# Side-chain replacements in a nanobody directed at a Micrococcales nuclease

The site on this nuclease from Micrococcales poses a problem of nonpolar recognition. Its strands and adjoining loops present mostly leucine, valine and glycine, with occasional aspartate. Aliphatic side chains cannot form hydrogen bonds, so a binder must match them by shape and find its polar partners in the backbone or the acidic residues.

Target sequence: MSNPSRTDVLPIQEVVAKASPSAWLDGLVLSSRPAELTVVLLDGGVRTLTTGAGAPVGEPVAVHPVAELVAVGGVWFSARAEVAVEA

Starting nanobody (VHH): QVQLQESGGGLVQPGGSLRLSCTASESNVRFLLMGWYRQISGKERELVARIMLSTGATDYSDSVKGRFTITRDNTKNTVYLQMNSLKRGDTAVYYCNAYYLLGGEVHEIWGQGTQVTVSS

This is the structural model for those sequences.
């Protein structure tokens, strides 16, 4: 059984996120696919994330863009934002 | 059919206040995220304020922090934008924007817009 708080997150990501807690952005899931999560954030941004995190459509989440994390149900996952949004 | 109706826009002097309302039509849908954007003539539409309906979390653009307040009404599917200390630079068309859940999918919808003019 894996540690509930352990995922693909590197120690440096944890350090950055803990040092910058105000950088977390609240949002919700627009779509979820294997290895891909699209979210809309309170700051108005829509982000497509490459991540192992899964979450139902409409689920509240938080994104840390500096540490490259997404939080789902309090659990942190590595999440890399895509450079461009394709039409 | 889900529709958004904005109201409360108008002409106001600098330093004045307005309250915008955005009401979603009655339907069997769950609204998740609602907010306000504005478009200043000749510029791109920009976020003004948003509220996550499930948690009450809010965000504001830097240009309106401390002057504008977004709230949700206990009456379902309505949000308000209280705009205080209005400046000429706040003149814009203000659009309500919402995300709602229907049929297991999240949908985005925009209102038609309401004009706010700050002028003496």
């Amino acid at each position: 059984m894996s540690n509930p708080s352990r995922t693909d997150v590197l120690p440096i990501q944890e350090v950055v996120a803990k040092a910058s807690p105000s950088a977390w952005l609240d949002g919700l899931v627009l779509s979820s696919r294997p290895a891909e999560l699209t979210v809309v954030l309170l700051d108005g941004g829509v982000r497509t994330l490459t991540t192992g995190a899964g979450a139902p459509v409409g689920e509240p989440v938080a994104v840390h863009p500096v540490a490259e994390l997404v939080a789902v149900g309090g659990v942190w996952f590595s999440a890399r934002a895509e450079v461009a949004v394709e039409a | 059919q889900v529709q958004l109706q904005e109201s409360g826009g108008g002409l106001v002097q600098p330093g004045g206040s307005l309250r915008l309302s955005c009401t979603a039509s009655e339907s069997n849908v769950r609204f998740l995220l609602m907010g306000w954007y504005r478009q200043i003539s000749g510029k791109e539409r920009e976020l003004v304020a948003r509220i996550m309906l499930s948690t009450g979390a809010t965000d504001y653009s830097d240009s309106v922090k401390g002057r504008f307040t977004i709230t949700r009404d206990n009456t379902k599917n309505t949000v308000y934008l209280q705009m205080n200390s209005l400046k000429r630079g706040d003149t814009a068309v203000y659009y309500c924007n919402a995300y709602y859940l229907l049929g297991g999918e999240v949908h985005e919808i925009w209102g038609q817009g309401t004009q706010v003019t700050v002028s003496s």

Numbering runs sequentially along each chain and follows no antibody scheme. All structures here are computed models, and all binding outcomes are predictions drawn from them, not measurements.

In the starting complex, the nanobody's Leu32 and Leu33 (CDR1), Tyr99 and Val106 (CDR3) cover target Leu28, Leu30, Val40 and Val57. From CDR2, Arg50 hydrogen-bonds to the backbone of target Leu41, Arg50 and Asp59 flank target Leu42, and Met52 lies over target Asp26 and Gly27. Framework Leu47 meets target Asp43.

Every replacement is made in the nanobody. Each variant is built on and compared with the current lead, initially the starting sequence.

## 1. Positions 33 and 99

Changing leucine 33 to phenylalanine and tyrosine 99 to valine is expected to reduce affinity sharply. In the lead, both residues touch target Val40, with Leu33 also reaching target Leu28 and Tyr99 target Leu30. The variant cannot be placed reliably, and the two replacements cannot be judged separately.

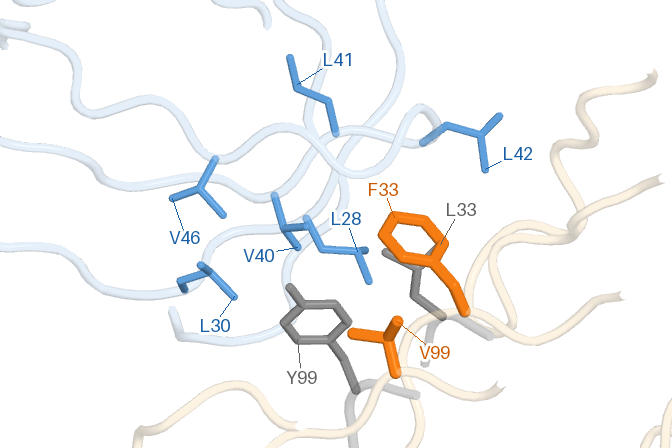
Leucine 33 to phenylalanine and tyrosine 99 to valine, with old side chains gray, new ones orange and target residues, including Leu28, Leu30 and Val40, blue. The close-ups each come from a single predicted structure, whose polar contacts are dashed; the text follows the consensus of the predictions, so the two can differ.

## 2. Positions 33 and 101

With leucine 33 to isoleucine and leucine 101 to phenylalanine, predicted affinity falls. Leu33 rests against target Leu28 and Val40, whereas Leu101 in CDR3 only grazes target Val57. Branching nearer the backbone might disturb the fit at 33, but the binding geometry is uncertain and either change could be responsible.

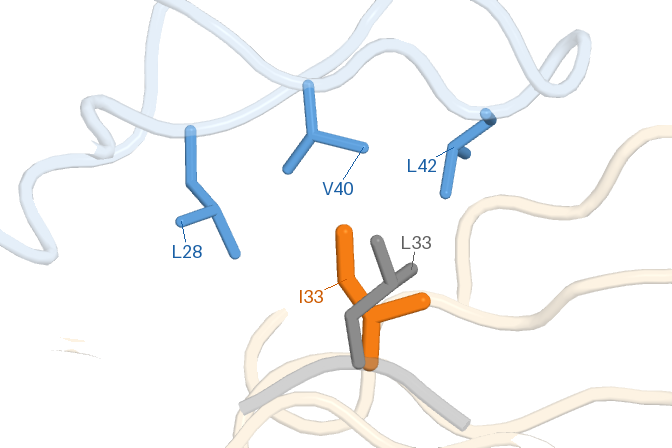
Leucine 33 to isoleucine, with target Leu28, Val40 and Leu42.

## 3. Position 99

Predicted binding is reduced by tyrosine 99 to histidine. The smaller, more polar ring may cover target Leu30 and Val40 less well in this lead, although no dependable model of the complex emerges to show it.

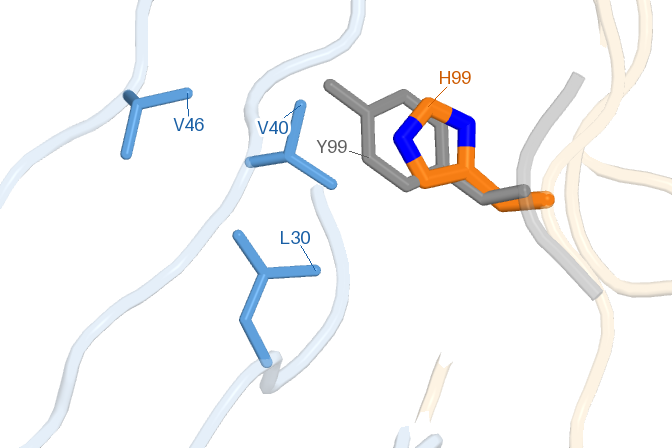
Tyrosine 99 to histidine, near target Leu30, Val40 and Val46.

## 4. Position 99

Tyrosine 99 to isoleucine causes a large fall in predicted affinity. The complex is poorly defined, but since isoleucine is strongly nonpolar, hydrophobicity alone seems insufficient opposite target Leu30 and Val40. A flat ring may matter.

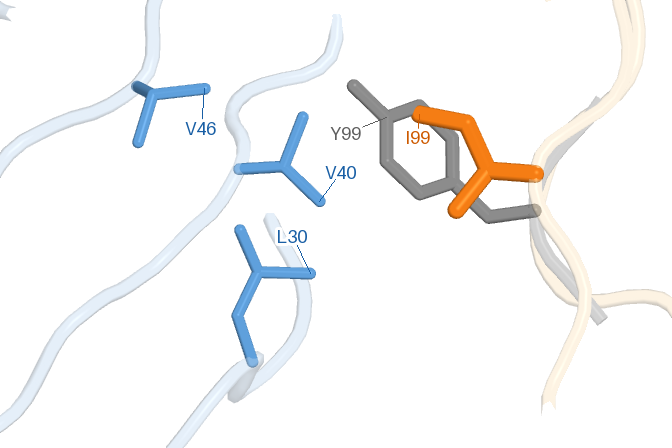
Tyrosine 99 to isoleucine, beside target Leu30, Val40 and Val46.

## 5. Positions 32 and 99

When leucine 32 to isoleucine accompanies tyrosine 99 to methionine, predicted binding is greatly reduced. The replacements alter the residue touching target Leu28 and remove the ring over target Leu30 and Val40. With no trustworthy arrangement of the chains, their separate effects are unknown.

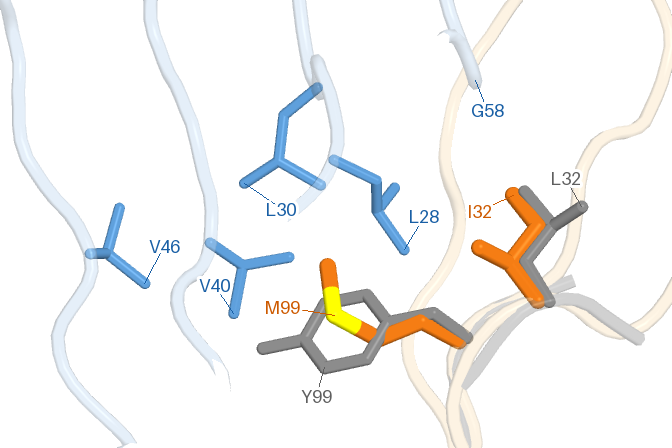
Leucine 32 to isoleucine and tyrosine 99 to methionine, overlaid on the earlier pose with target Leu28, Leu30 and Val40.

## 6. Position 50

Arginine 50 to valine is expected to reduce affinity. Valine still touches target Leu42 but cannot make arginine's hydrogen bond to the backbone of target Leu41, and the nanobody's Val106 loses contact with target Leu28. A nonpolar group may be a poor neighbor for this stretch of backbone.

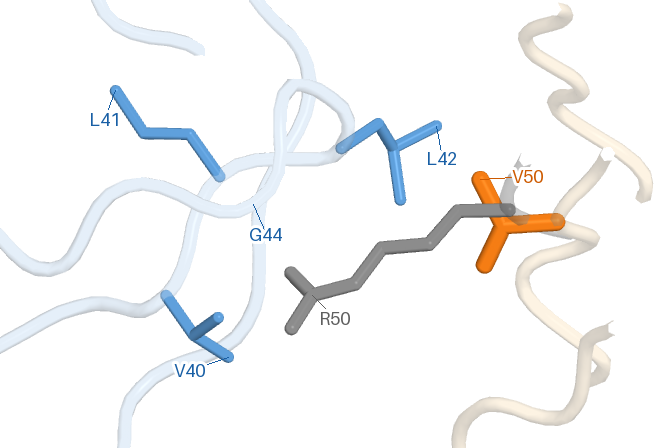
Arginine 50 to valine, with target Leu41 and Leu42.

## 7. Position 106

Predicted affinity falls steeply with valine 106 to arginine. Valine sits among target Leu28, Leu30 and Val57, which offer nothing to compensate a long, charged side chain. That mismatch is a plausible cause, though the variant's position on the target is unresolved.

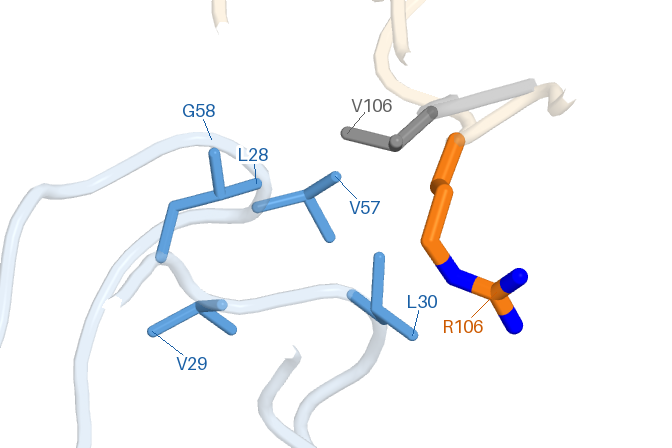
Valine 106 to arginine, superimposed on the earlier pose with target Leu28, Leu30 and Val57.

## 8. Positions 59 and 101

Combining aspartate 59 to proline with leucine 101 to valine reduces predicted binding. Asp59 adjoins target Leu42, while Leu101 is marginal to the interface. Proline removes a backbone amide hydrogen and could distort CDR2, but the model is too uncertain to implicate either replacement.

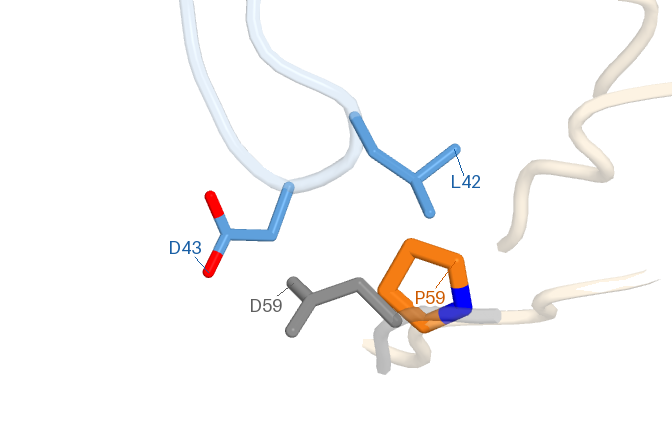
Aspartate 59 to proline, near target Leu42 and Asp43.

## 9. Position 52

Methionine 52 to leucine is expected to enhance affinity. The side chain keeps its contact with target Gly27 and exchanges target Asp26 for Leu28, probably a better partner for a hydrocarbon. The nanobody's Leu33 also gains target Leu42, and its Thr55 reaches target Pro60. This variant becomes the current lead.

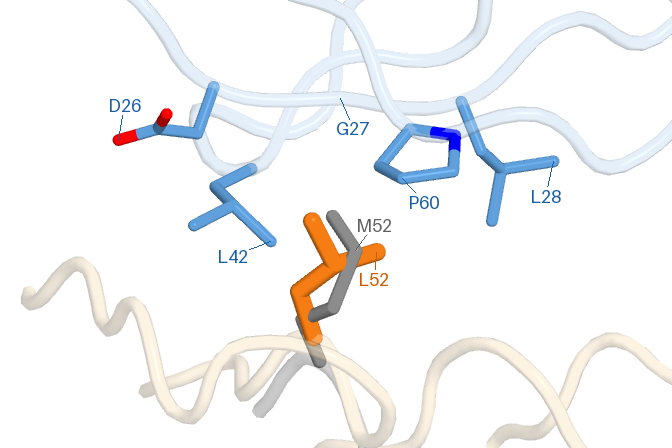
Methionine 52 to leucine, with target Asp26, Gly27 and Leu28.

## 10. Position 50

After arginine 50 to lysine, predicted binding is essentially unchanged. Lysine lies against target Leu42 and Gly44 without the hydrogen bond to target Leu41, and the nanobody's Leu33 parts from target Leu42. That bond therefore seems dispensable when the side chain remains polar. The lead keeps arginine.

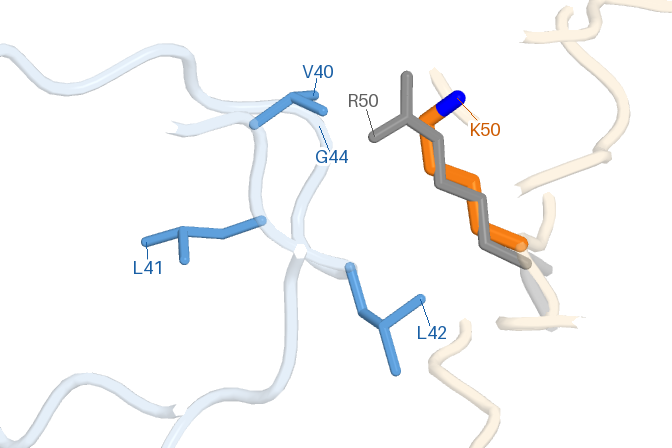
Arginine 50 to lysine, beside target Leu41, Leu42 and Gly44.

## 11. Position 101

Leucine 101 to tyrosine leaves predicted affinity about level. The ring turns a glancing contact with target Val57 into a full one, while the nanobody's Thr55 loses target Pro60. These shifts may offset each other, and the replacement is not retained.

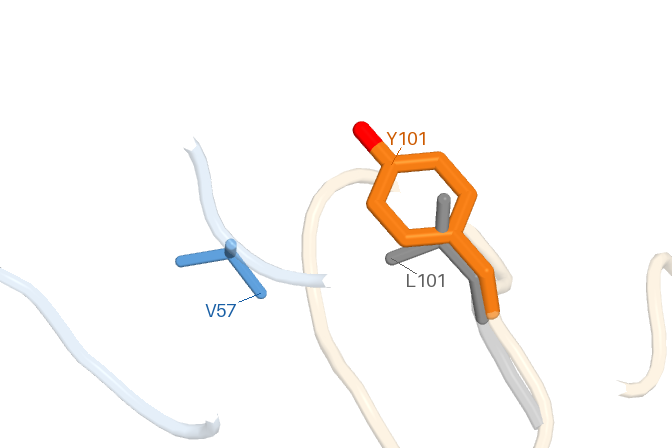
Leucine 101 to tyrosine, with target Val57.

## 12. Position 50

Predicted affinity rises with arginine 50 to asparagine. The hydrogen bond moves from the backbone of target Leu41 to that of Leu42, which the side chain also continues to touch. A short, neutral amide may satisfy the backbone at less cost in flexibility and desolvation. Although the nanobody's Thr55 loses target Pro60, this variant becomes the current lead.

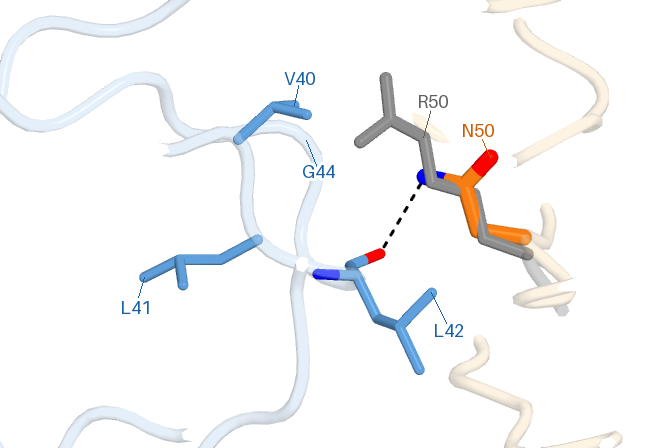
Arginine 50 to asparagine, next to target Leu41 and Leu42.

## 13. Positions 99 and 106

Together, tyrosine 99 to serine and valine 106 to leucine are expected to reduce affinity severely. Both original residues contact target Leu30. Serine would leave much of the ring's space empty and leucine might crowd its surroundings, but no reliable complex is available to distinguish these possibilities.

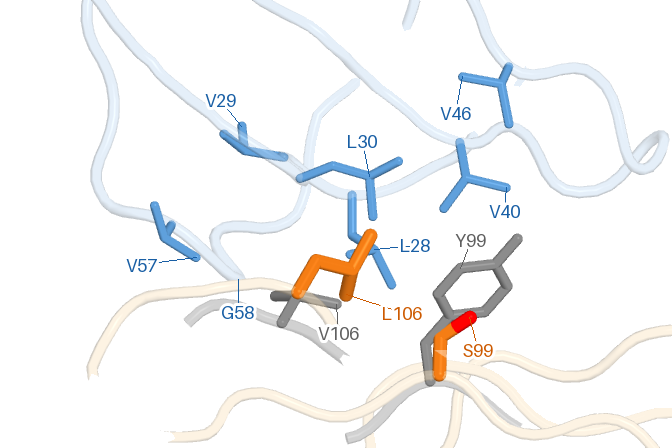
Tyrosine 99 to serine and valine 106 to leucine, placed on the earlier pose with target Leu28, Leu30, Val40 and Val57.

## 14. Positions 50 and 54

Predicted binding is reduced by asparagine 50 to isoleucine paired with serine 54 to leucine. Isoleucine stays against target Leu42 but forfeits the backbone hydrogen bond. In CDR2, Leu54 engages target Pro60, which serine only brushed, and Thr55 regains it. The loss resembles that with valine at 50, suggesting a need for polarity there, though Leu54 may contribute.

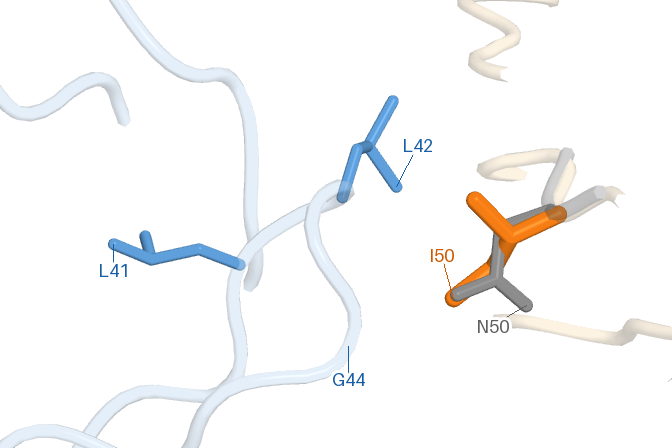
Asparagine 50 to isoleucine, with target Leu41, Leu42 and Gly44.

## 15. Positions 33 and 59

With leucine 33 to methionine and aspartate 59 to asparagine, predicted binding is improved. In this lead Leu33 touches target Leu28 and Leu42, and the longer, flexible methionine extends to target Val40 as well. Asn59 preserves the contact with target Leu42 while removing a charge beside it. Either change could supply the gain, and both enter the current lead.

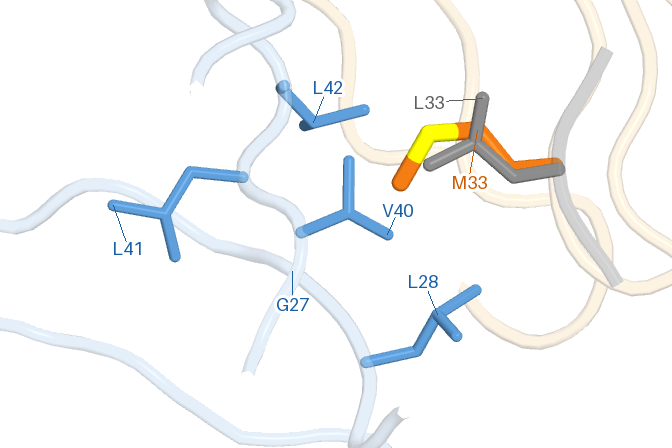
Leucine 33 to methionine, among target Leu28, Val40 and Leu42.

## 16. Position 52

Leucine 52 to asparagine lowers predicted affinity. The contact with target Leu28 disappears, and the amide only skims target Gly27 and Leu42. As with the gain over methionine, this suggests that the value of position 52 lies in nonpolar contact with target Leu28.

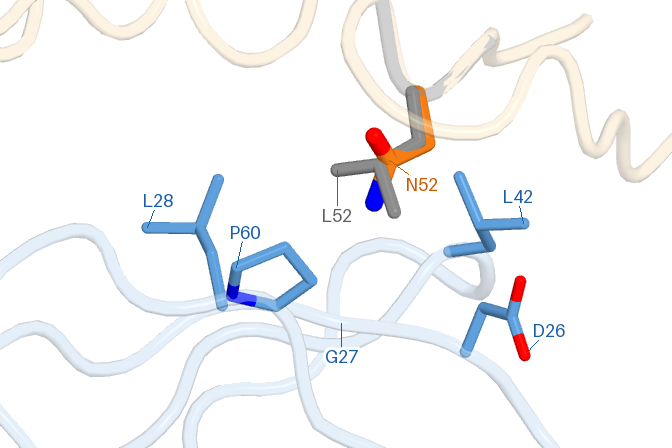
Leucine 52 to asparagine, near target Gly27, Leu28 and Leu42.

## 17. Positions 51 and 99

A large drop in predicted affinity follows isoleucine 51 to lysine with tyrosine 99 to aspartate. Ile51 in CDR2 has little contact with target Leu42, whereas Tyr99 covers target Leu30 and Val40. A carboxylate would be costly to bury there, but the complex is unresolved and lysine may also be disruptive.

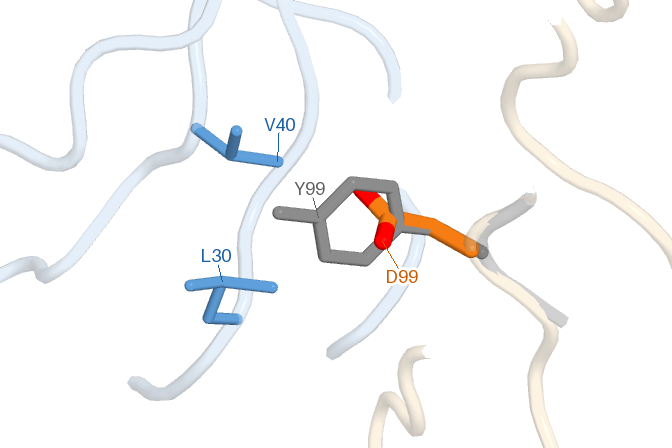
Tyrosine 99 to aspartate, overlaid on the earlier pose with target Leu30 and Val40.

## 18. Position 32

Leucine 32 to phenylalanine is expected to reduce affinity greatly. The ring maintains contact with target Leu28 and adds target Gly58, so the contacts do not explain the loss. The extra bulk may be poorly accommodated.

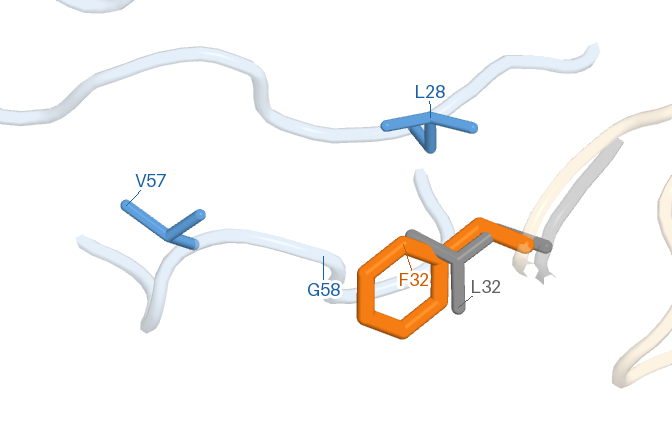
Leucine 32 to phenylalanine, with target Leu28, Val57 and Gly58.

## 19. Position 99

On the current lead, tyrosine 99 to histidine leaves predicted binding roughly unchanged. Histidine retains target Val40 but not Leu30, and the nanobody's Val106 loses target Val57. Meanwhile, its Leu52 gains target Leu42 and its Asn59 gains target Leu25. The same replacement is unfavorable in variant 3, so the remodeled CDR1 and CDR2 may compensate for the smaller ring. Tyrosine is kept.

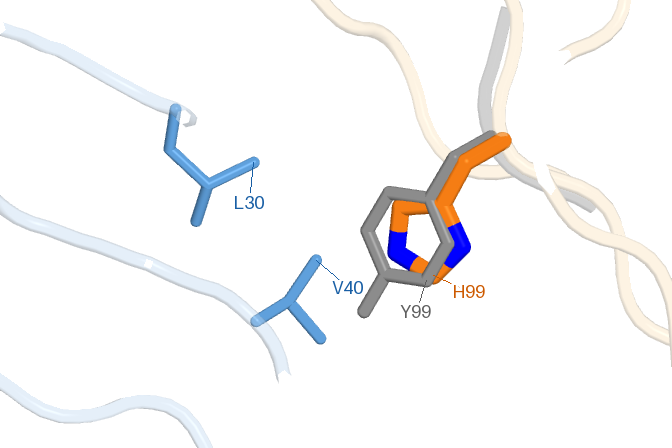
Tyrosine 99 to histidine, beside target Leu30 and Val40.

## What the target asks of a binder

The best design overall is variant 15, which carries Met33, Asn50, Leu52 and Asn59. Its interface is modeled with confidence, and its predicted affinity is far above that of the starting nanobody.

Final sequence: QVQLQESGGGLVQPGGSLRLSCTASESNVRFLMMGWYRQISGKERELVANILLSTGATNYSDSVKGRFTITRDNTKNTVYLQMNSLKRGDTAVYYCNAYYLLGGEVHEIWGQGTQVTVSS

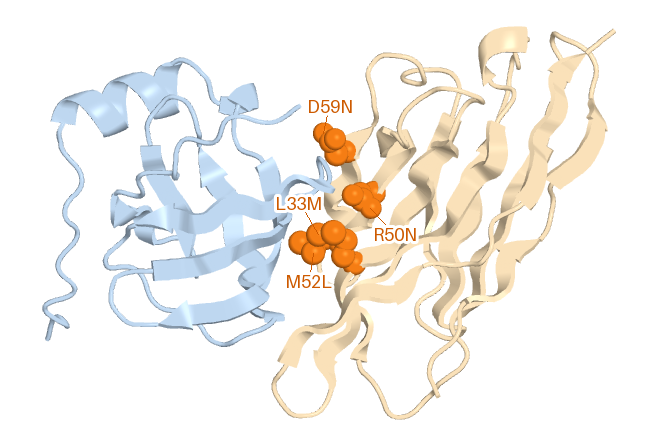
The final complex, with the target pale blue, the nanobody pale orange and side chains that differ from the start as orange spheres.

The predictions favor aliphatic side chains around target Leu28: leucine at nanobody positions 32 and 52, methionine at 33 to span target Val40 and Leu42, and valine at 106 to reach target Leu30 and Val57. Position 99 appears to need a ring against target Val40, preferably tyrosine, with histidine tolerated only in the improved background.

At target Leu42, the models favor a polar residue at 50, best of all an asparagine that hydrogen-bonds to the backbone. Asn59 lies alongside, although its benefit is not separated from that of Met33. The nanobody's Leu47 and Ala57 complete the interface at target Asp43 and Asp26.

The predictions argue against non-aromatic residues at 99, arginine at 106, phenylalanine at 32, asparagine at 52 and branched nonpolar residues at 50. Added contact with target Val57, Gly58 or Pro60 is not in itself a reason to expect tighter binding.